Engineer: A lysine on a helix of our target, the TFIIH subunit TFB5 from Sordariomycetes, sits beside an exposed strand. We have a nanobody against that site, with both chains numbered sequentially.

Target: MPRAIRGVLIECDPSIKSIIVNIDSKNHDYIIEDLDEERVVVKENMVALLKQKLEDRLKENLPPAQNQAPSEDEKDKNPTASQTQASPSPSP

Starting nanobody: QVQLQESGGGLVQPGGSLRLSCAASGDTSNINEMGWYRQSPGKQRELVATIWNKFITIHVYSVKGRFTISRENAKNAWYLQMNSLKPEDTGVYYCHAADRDGRESWGQGTQVTVSS

In silico complex, binder last:
Amino acid sequence: MPRAIRGVLIECDPSIKSIIVNIDSKNHDYIIEDLDEERVVVKENMVALLKQKLEDRLKENLPPAQNQAPSEDEKDKNPTASQTQASPSPSP
Amino acid sequence: QVQLQESGGGLVQPGGSLRLSCAASGDTSNINEMGWYRQSPGKQRELVATIWNKFITIHVYSVKGRFTISRENAKNAWYLQMNSLKPEDTGVYYCHAADRDGRESWGQGTQVTVSS
Repeated sequence: MPRAIRGVLIECDPSIKSIIVNIDSKNHDYIIEDLDEERVVVKENMVALLKQKLEDRLKENLPPAQNQAPSEDEKDKNPTASQTQASPSPSP
Repeated sequence: QVQLQESGGGLVQPGGSLRLSCAASGDTSNINEMGWYRQSPGKQRELVATIWNKFITIHVYSVKGRFTISRENAKNAWYLQMNSLKPEDTGVYYCHAADRDGRESWGQGTQVTVSS
């Protein structure tokens, strides 16, 4: 039976959620659906890597990325990116 | 060293509920990840739910709205409330903990069987 991509719901503070979104912005490999400032659905098989990247970010930077002005993402996410995103081929 | 002991498994009909409990003993002060995994017959062990760094809760999507992870204020016990159980939920459920050094501890596993 072929494997479908499973999602997990992550709930966390907005500052942590912002870091997750930033990690995902490079290749869009993690997030299936961005629900709100505190909740995001990510691919189950990417959770371990996401944890690792979060720990790296927290070690290098101050925990809060609250001073992140909208400067580096001039054309970041379309306001209505409700299209089929992140439906990549199933892989381990 | 941390020792984990699960309880609460059993045989239940589809649509039923179970509550799994995990009791941790030993040197529990360094635990920063606590969760539940399961292994169904013929499948690999998979994540069900976890609390990471106290503030981050992760649930596999297939159990969203049906399973809830919670913990006691004393941090020596945590629970998995399982509602609306399906035959697909059948498997051995393992309590899992990890500390800041990456050391992992696993419970012995408790069988959950959902069958009519």

Analyst: That is the target's Lys51, which forms a salt bridge with the binder's Glu33. The binder's CDR2 and nearby framework pair with the target's strand at Gly7, Leu9 and Glu11. All structures and binding effects here are computed, not measured.

Engineer: Each round mutates the baseline, our best design so far. Does p.Trp52Glu, in CDR2, reduce predicted affinity?

Analyst: Yes, sharply. Trp52 rests against the target's helix at Lys51, Leu54 and Glu55, and with glutamate no reliable pose emerges. Losing the broad ring probably removes an important support.

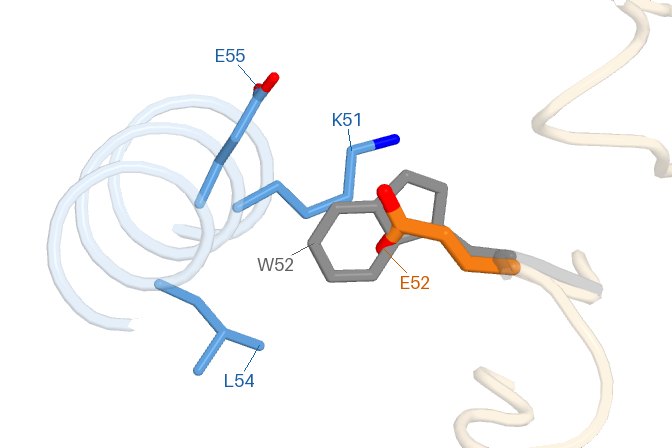
The p.Trp52Glu mutation by target Lys51, Leu54 and Glu55, with the old side chain gray, the new one orange and target residues blue. The close-ups each come from a single predicted structure, whose polar contacts are dashed; the text counts only contacts that most of the models share.

Engineer: In which direction does p.Thr57Ile, also in CDR2, push predicted binding?

Analyst: Upward, making it the baseline. The backbone hydrogen bond to target Glu11 stays. The binder's His59 gains contacts with target Leu9 and Glu11, and its Arg100 a salt bridge with target Glu55, so the benefit may be indirect.

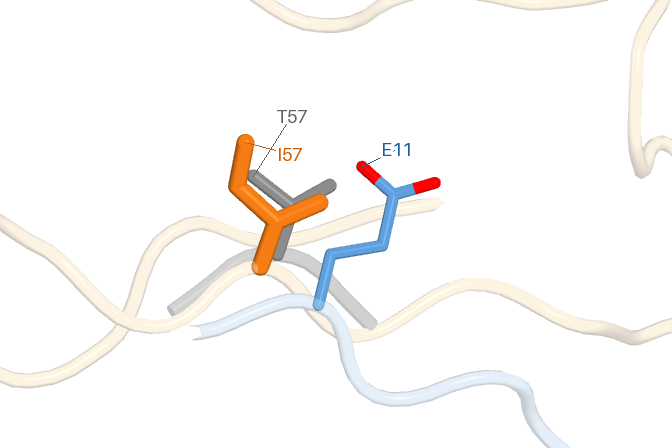
The p.Thr57Ile mutation beside target Glu11.

Engineer: Should p.Trp52Pro bind worse than the baseline?

Analyst: Yes, it is predicted to. Proline reaches only Lys51 on the target's helix. The binder shifts, gaining contacts through Asn53 and Phe55 but losing packing at Ile56, Ile58 and His59, apparently a poor trade.

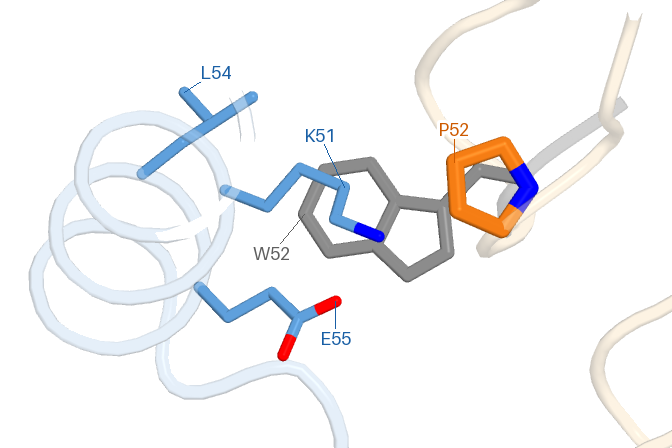
The p.Trp52Pro mutation by target Lys51, Leu54 and Glu55.

Engineer: Is the computed effect of p.Ile58His, in CDR2, positive, negative or null?

Analyst: Strongly negative. Ile58 nestles against the target's Val8 and Ile10, whereas histidine yields no dependable pose. A polar ring probably fits that greasy patch badly.

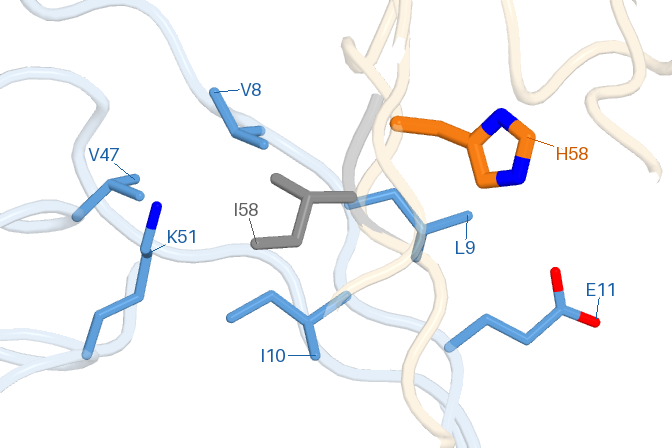
The p.Ile58His mutation amid target Val8, Ile10 and their neighbors.

Engineer: Does p.Phe55Gly + p.Ile58Glu improve predicted binding?

Analyst: No, it declines. Phe55, in CDR2, only grazes the target, as does glycine. Glu58 still meets target Val8 and Ile10 and adds a salt bridge with Lys51, but the binder's Trp52 loses target Glu55. Charge on a hydrophobic patch may be costly, though either mutation could be responsible.

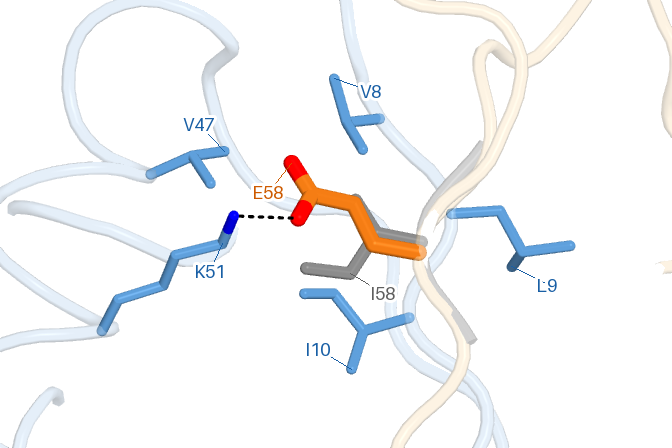
The p.Ile58Glu mutation near target Val8, Ile10 and Lys51.

Engineer: What is the expected effect of p.Arg100Tyr, in CDR3?

Analyst: Essentially none, so Arg100 stays. Tyrosine gives up the salt bridge with target Glu55 and finds no lasting contact, suggesting that the bridge contributes little.

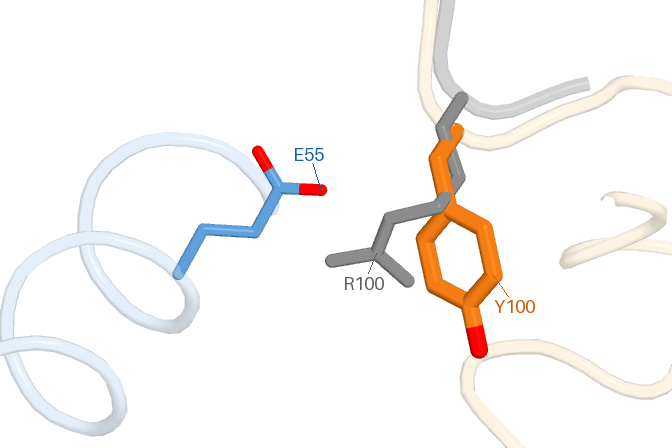
The p.Arg100Tyr mutation near target Glu55.

Engineer: Does p.His59Phe, in CDR2, reduce predicted affinity?

Analyst: No, it raises it and joins the baseline. The pose shifts, keeping the backbone bond and packing with target Leu9, while packing against Glu11 replaces a hydrogen bond to it. A nonpolar ring seems to cover this strand better.

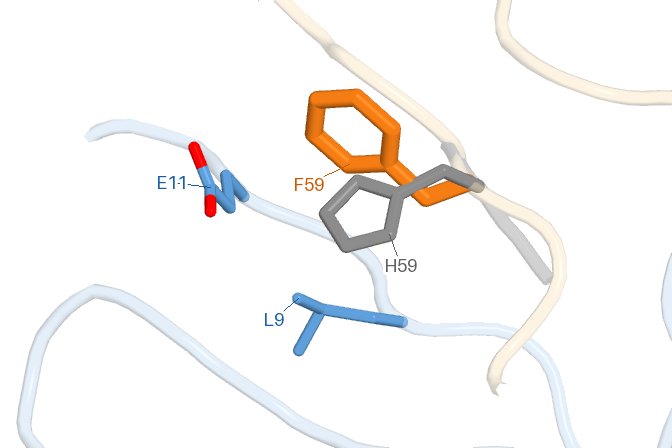
The p.His59Phe mutation over target Leu9 and Glu11.

Engineer: Which way does p.Asn53Arg + p.Ile57Val move predicted binding?

Analyst: It stays about level, and neither is kept. Asn53, in CDR2, skims target Glu55 and Leu58, whereas arginine forms a salt bridge with Glu55 in a shifted pose. Val57 retains the backbone bond to target Glu11. Again, a bridge to Glu55 brings no evident advantage.

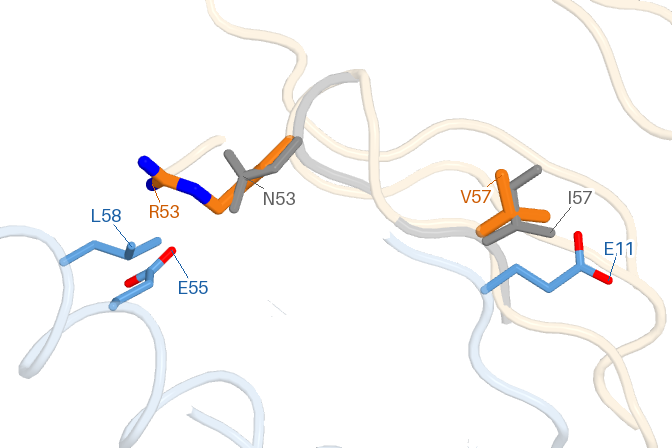
The p.Asn53Arg + p.Ile57Val mutations with target Glu11, Glu55 and Leu58.

Engineer: Should p.Trp52Tyr + p.Ile58Thr bind worse than the baseline?

Analyst: Yes, far worse by prediction. Tyr52 hydrogen-bonds to target Glu55 and the Lys51 backbone, but packs only against Lys51. Thr58 loses target Val8 and just brushes Leu9 and Ile10. Both give up hydrophobic contact, so the blame cannot be divided.

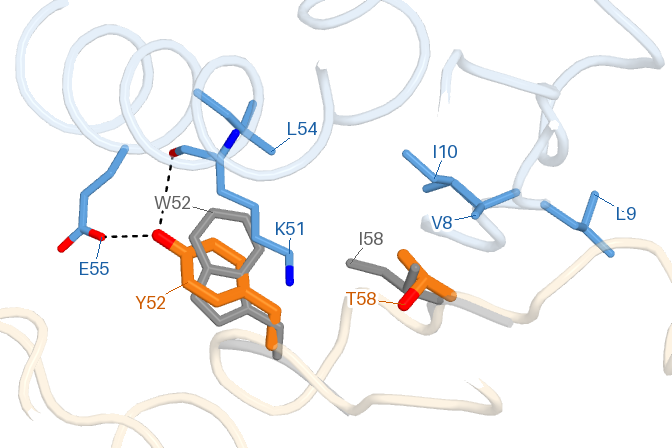
The p.Trp52Tyr + p.Ile58Thr mutations with target Val8, Ile10, Lys51, Leu54 and Glu55.

Engineer: Is the modelled effect of p.Trp52Leu positive, negative or null?

Analyst: Heavily negative. Leucine holds target Lys51 but loses Leu54 and Glu55. The binder's Phe59 also loses target Glu11, and its framework Glu46 nears the like-charged target Glu44. Hydrophobicity alone seems insufficient without tryptophan's breadth.

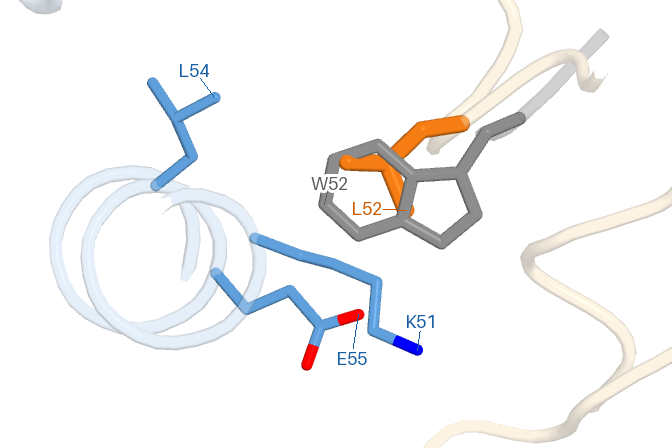
The p.Trp52Leu mutation by target Lys51, Leu54 and Glu55.

Engineer: Does p.Ile56Glu + p.Phe59Leu improve predicted binding?

Analyst: No, it falls steeply, and the binder docks differently. In CDR2, Ile56 lies against target Ile16, a contact glutamate loses. Leu59 lacks the backbone bond to target Leu9 and sits on Val8, Ile10 and Val47 instead. Either mutation might upset the strand pairing.

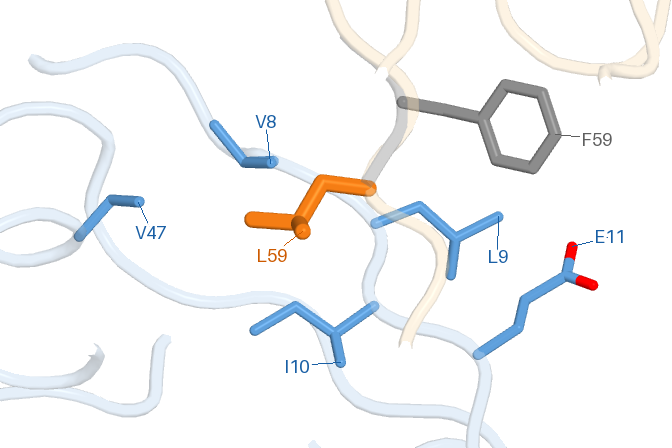
The p.Phe59Leu mutation with target Val8, Leu9, Ile10, Glu11 and Val47.

Engineer: What should we expect from p.Asn53Ser + p.Ile58Val?

Analyst: Weaker predicted binding. Ser53, like asparagine, hardly meets the target. Val58 still contacts target Val8 and Ile10, but the pose shifts and the binder's Trp52 loses target Glu55. Valine may underfill the patch, though it is not tried alone.

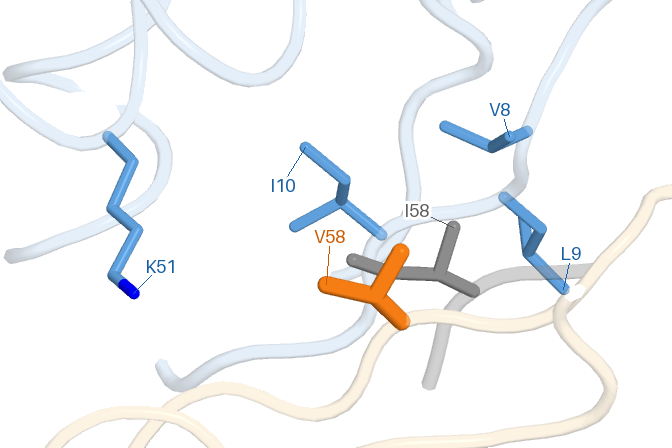
The p.Ile58Val mutation near target Val8 and Ile10.

Engineer: Does p.Asn53Gln reduce predicted affinity?

Analyst: No, it is about unchanged, so Asn53 stays. The pose shifts, but the longer amide still only grazes target Glu55, consistent with a peripheral position.

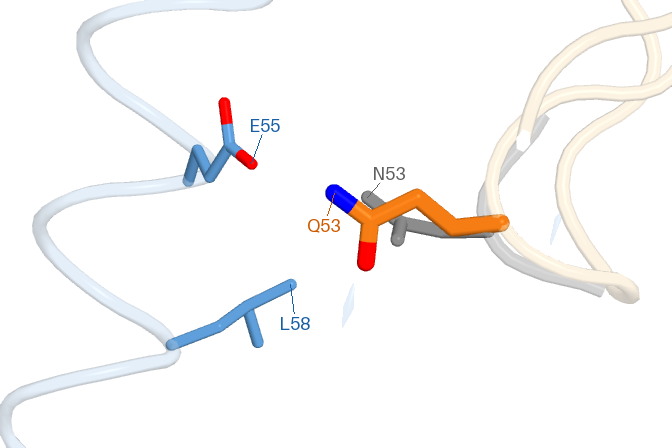
The p.Asn53Gln mutation near target Glu55 and Leu58.

Engineer: In which direction does p.Phe55Leu + p.Ile56Thr push predicted binding?

Analyst: Downward. Leu55 makes only glancing contacts, as phenylalanine does, while Thr56 turns firm packing on target Ile16 into a light touch. That lost hydrophobic contact is a plausible cause, but the pair cannot prove it.

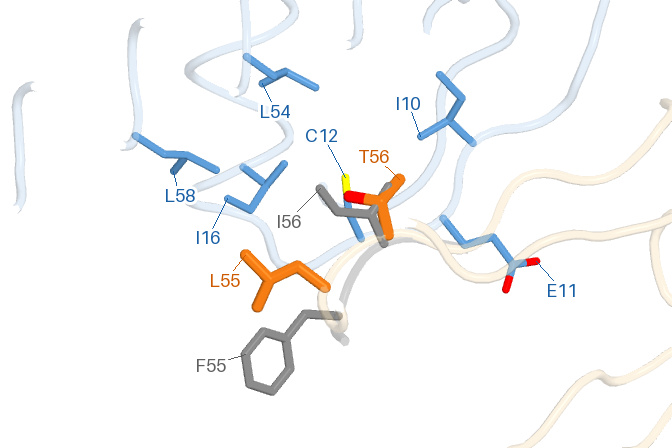
The p.Phe55Leu + p.Ile56Thr mutations around target Cys12, Ile16 and Leu58.

Engineer: Should p.Ile56Val bind worse than the baseline?

Analyst: No, it is predicted to be about equal, and Ile56 stays. Valine, shaped like threonine but nonpolar, keeps the packing on target Ile16. The binder's framework Tyr61 loses its backbone bond to target Gly7 without an evident net cost.

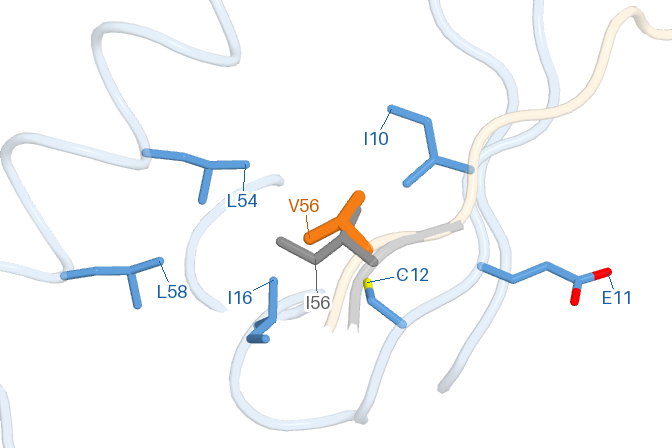
The p.Ile56Val mutation near target Cys12 and Ile16.

Engineer: Is the computed effect of p.Ile57Arg + p.Ile58Leu positive, negative or null?

Analyst: Positive, and both enter the baseline. Arg57 keeps the backbone bond to target Glu11, and Leu58 keeps the packing on Val8 and Ile10. The pose shifts, bringing the binder's framework Leu47 against target Val8. The fit may be snugger, but neither mutation can take sole credit.

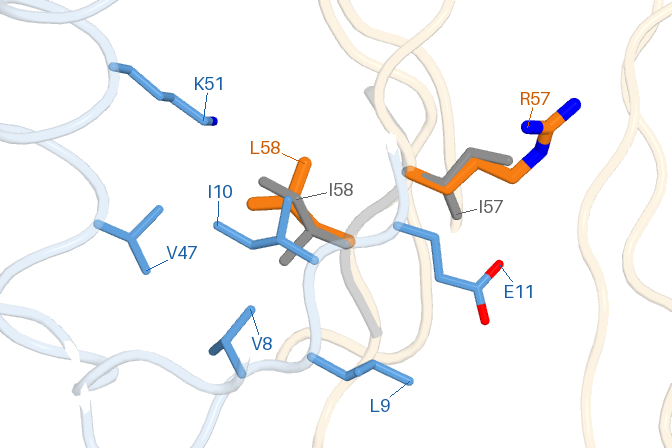
The p.Ile57Arg + p.Ile58Leu mutations by target Val8, Ile10 and Glu11, with the old binder overlaid on the new pose.

Engineer: Does p.Phe59His improve predicted binding on this baseline?

Analyst: No, it declines. In a shifted pose, histidine keeps the backbone bond to target Leu9 but no longer packs against Leu9 or Glu11. This reversal supports the value of phenylalanine's nonpolar ring.

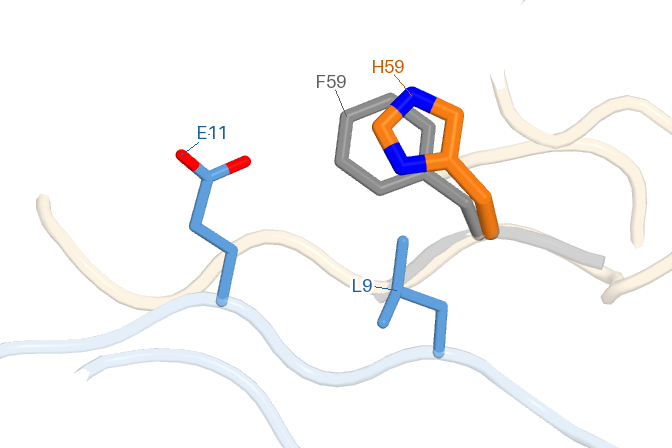
The p.Phe59His mutation over target Leu9 and Glu11.

Engineer: What is the expected effect of p.Arg57Lys?

Analyst: No appreciable change, so Arg57 stays. The pose shifts, but both residues hold target Glu11 through the backbone, which may explain the tolerance.

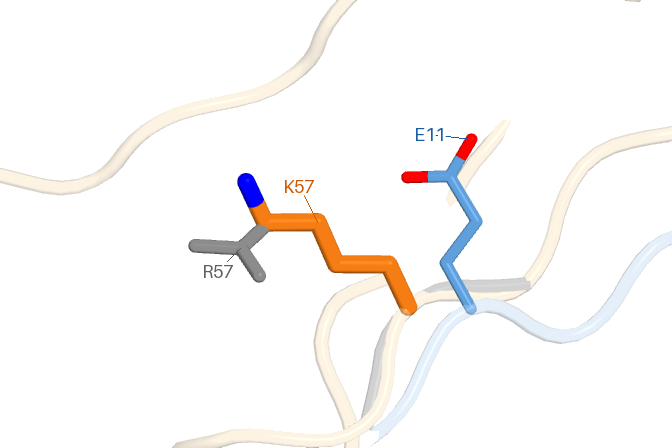
The p.Arg57Lys mutation beside target Glu11.

Engineer: Which design comes out best?

Analyst: The one carrying p.Thr57Arg + p.Ile58Leu + p.His59Phe. It is predicted to bind far better than the start, with a confidently modelled interface.

Final nanobody: QVQLQESGGGLVQPGGSLRLSCAASGDTSNINEMGWYRQSPGKQRELVATIWNKFIRLFVYSVKGRFTISRENAKNAWYLQMNSLKPEDTGVYYCHAADRDGRESWGQGTQVTVSS

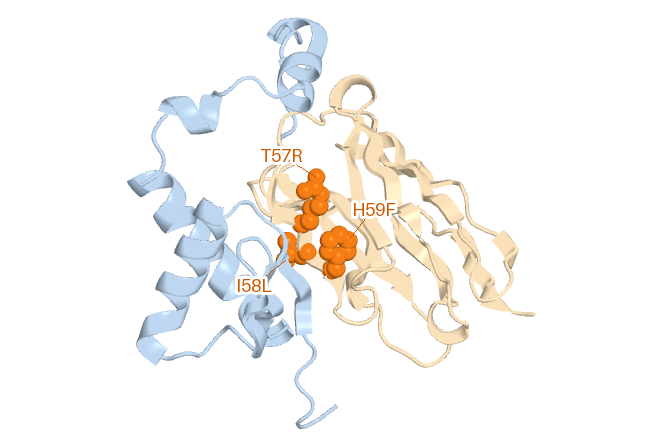
The whole final complex, with the target pale blue, the binder pale orange and side chains that differ from the start as orange spheres.

Engineer: So what does this target want from a binder?

Analyst: The predictions favor backbone pairing from binder positions 57, 59 and 61 to target Glu11, Leu9 and Gly7, flanked by hydrophobic packing. They favor tryptophan at 52 across the target's helix, leucine or isoleucine at 58 on target Val8 and Ile10, phenylalanine at 59 over the strand, and isoleucine or valine at 56 against target Ile16.

Position 57 accepts varied side chains, though isoleucine outdoes threonine, and positions 53 and 100 appear tolerant. The salt bridges from binder Glu33 and Glu46 to target Lys51 and Arg6 are present at the start and finish, but go untested.

The predictions argue against replacing Trp52, putting polar or charged residues at 56 or 58, or trading hydrophobic packing for extra salt bridges and hydrogen bonds.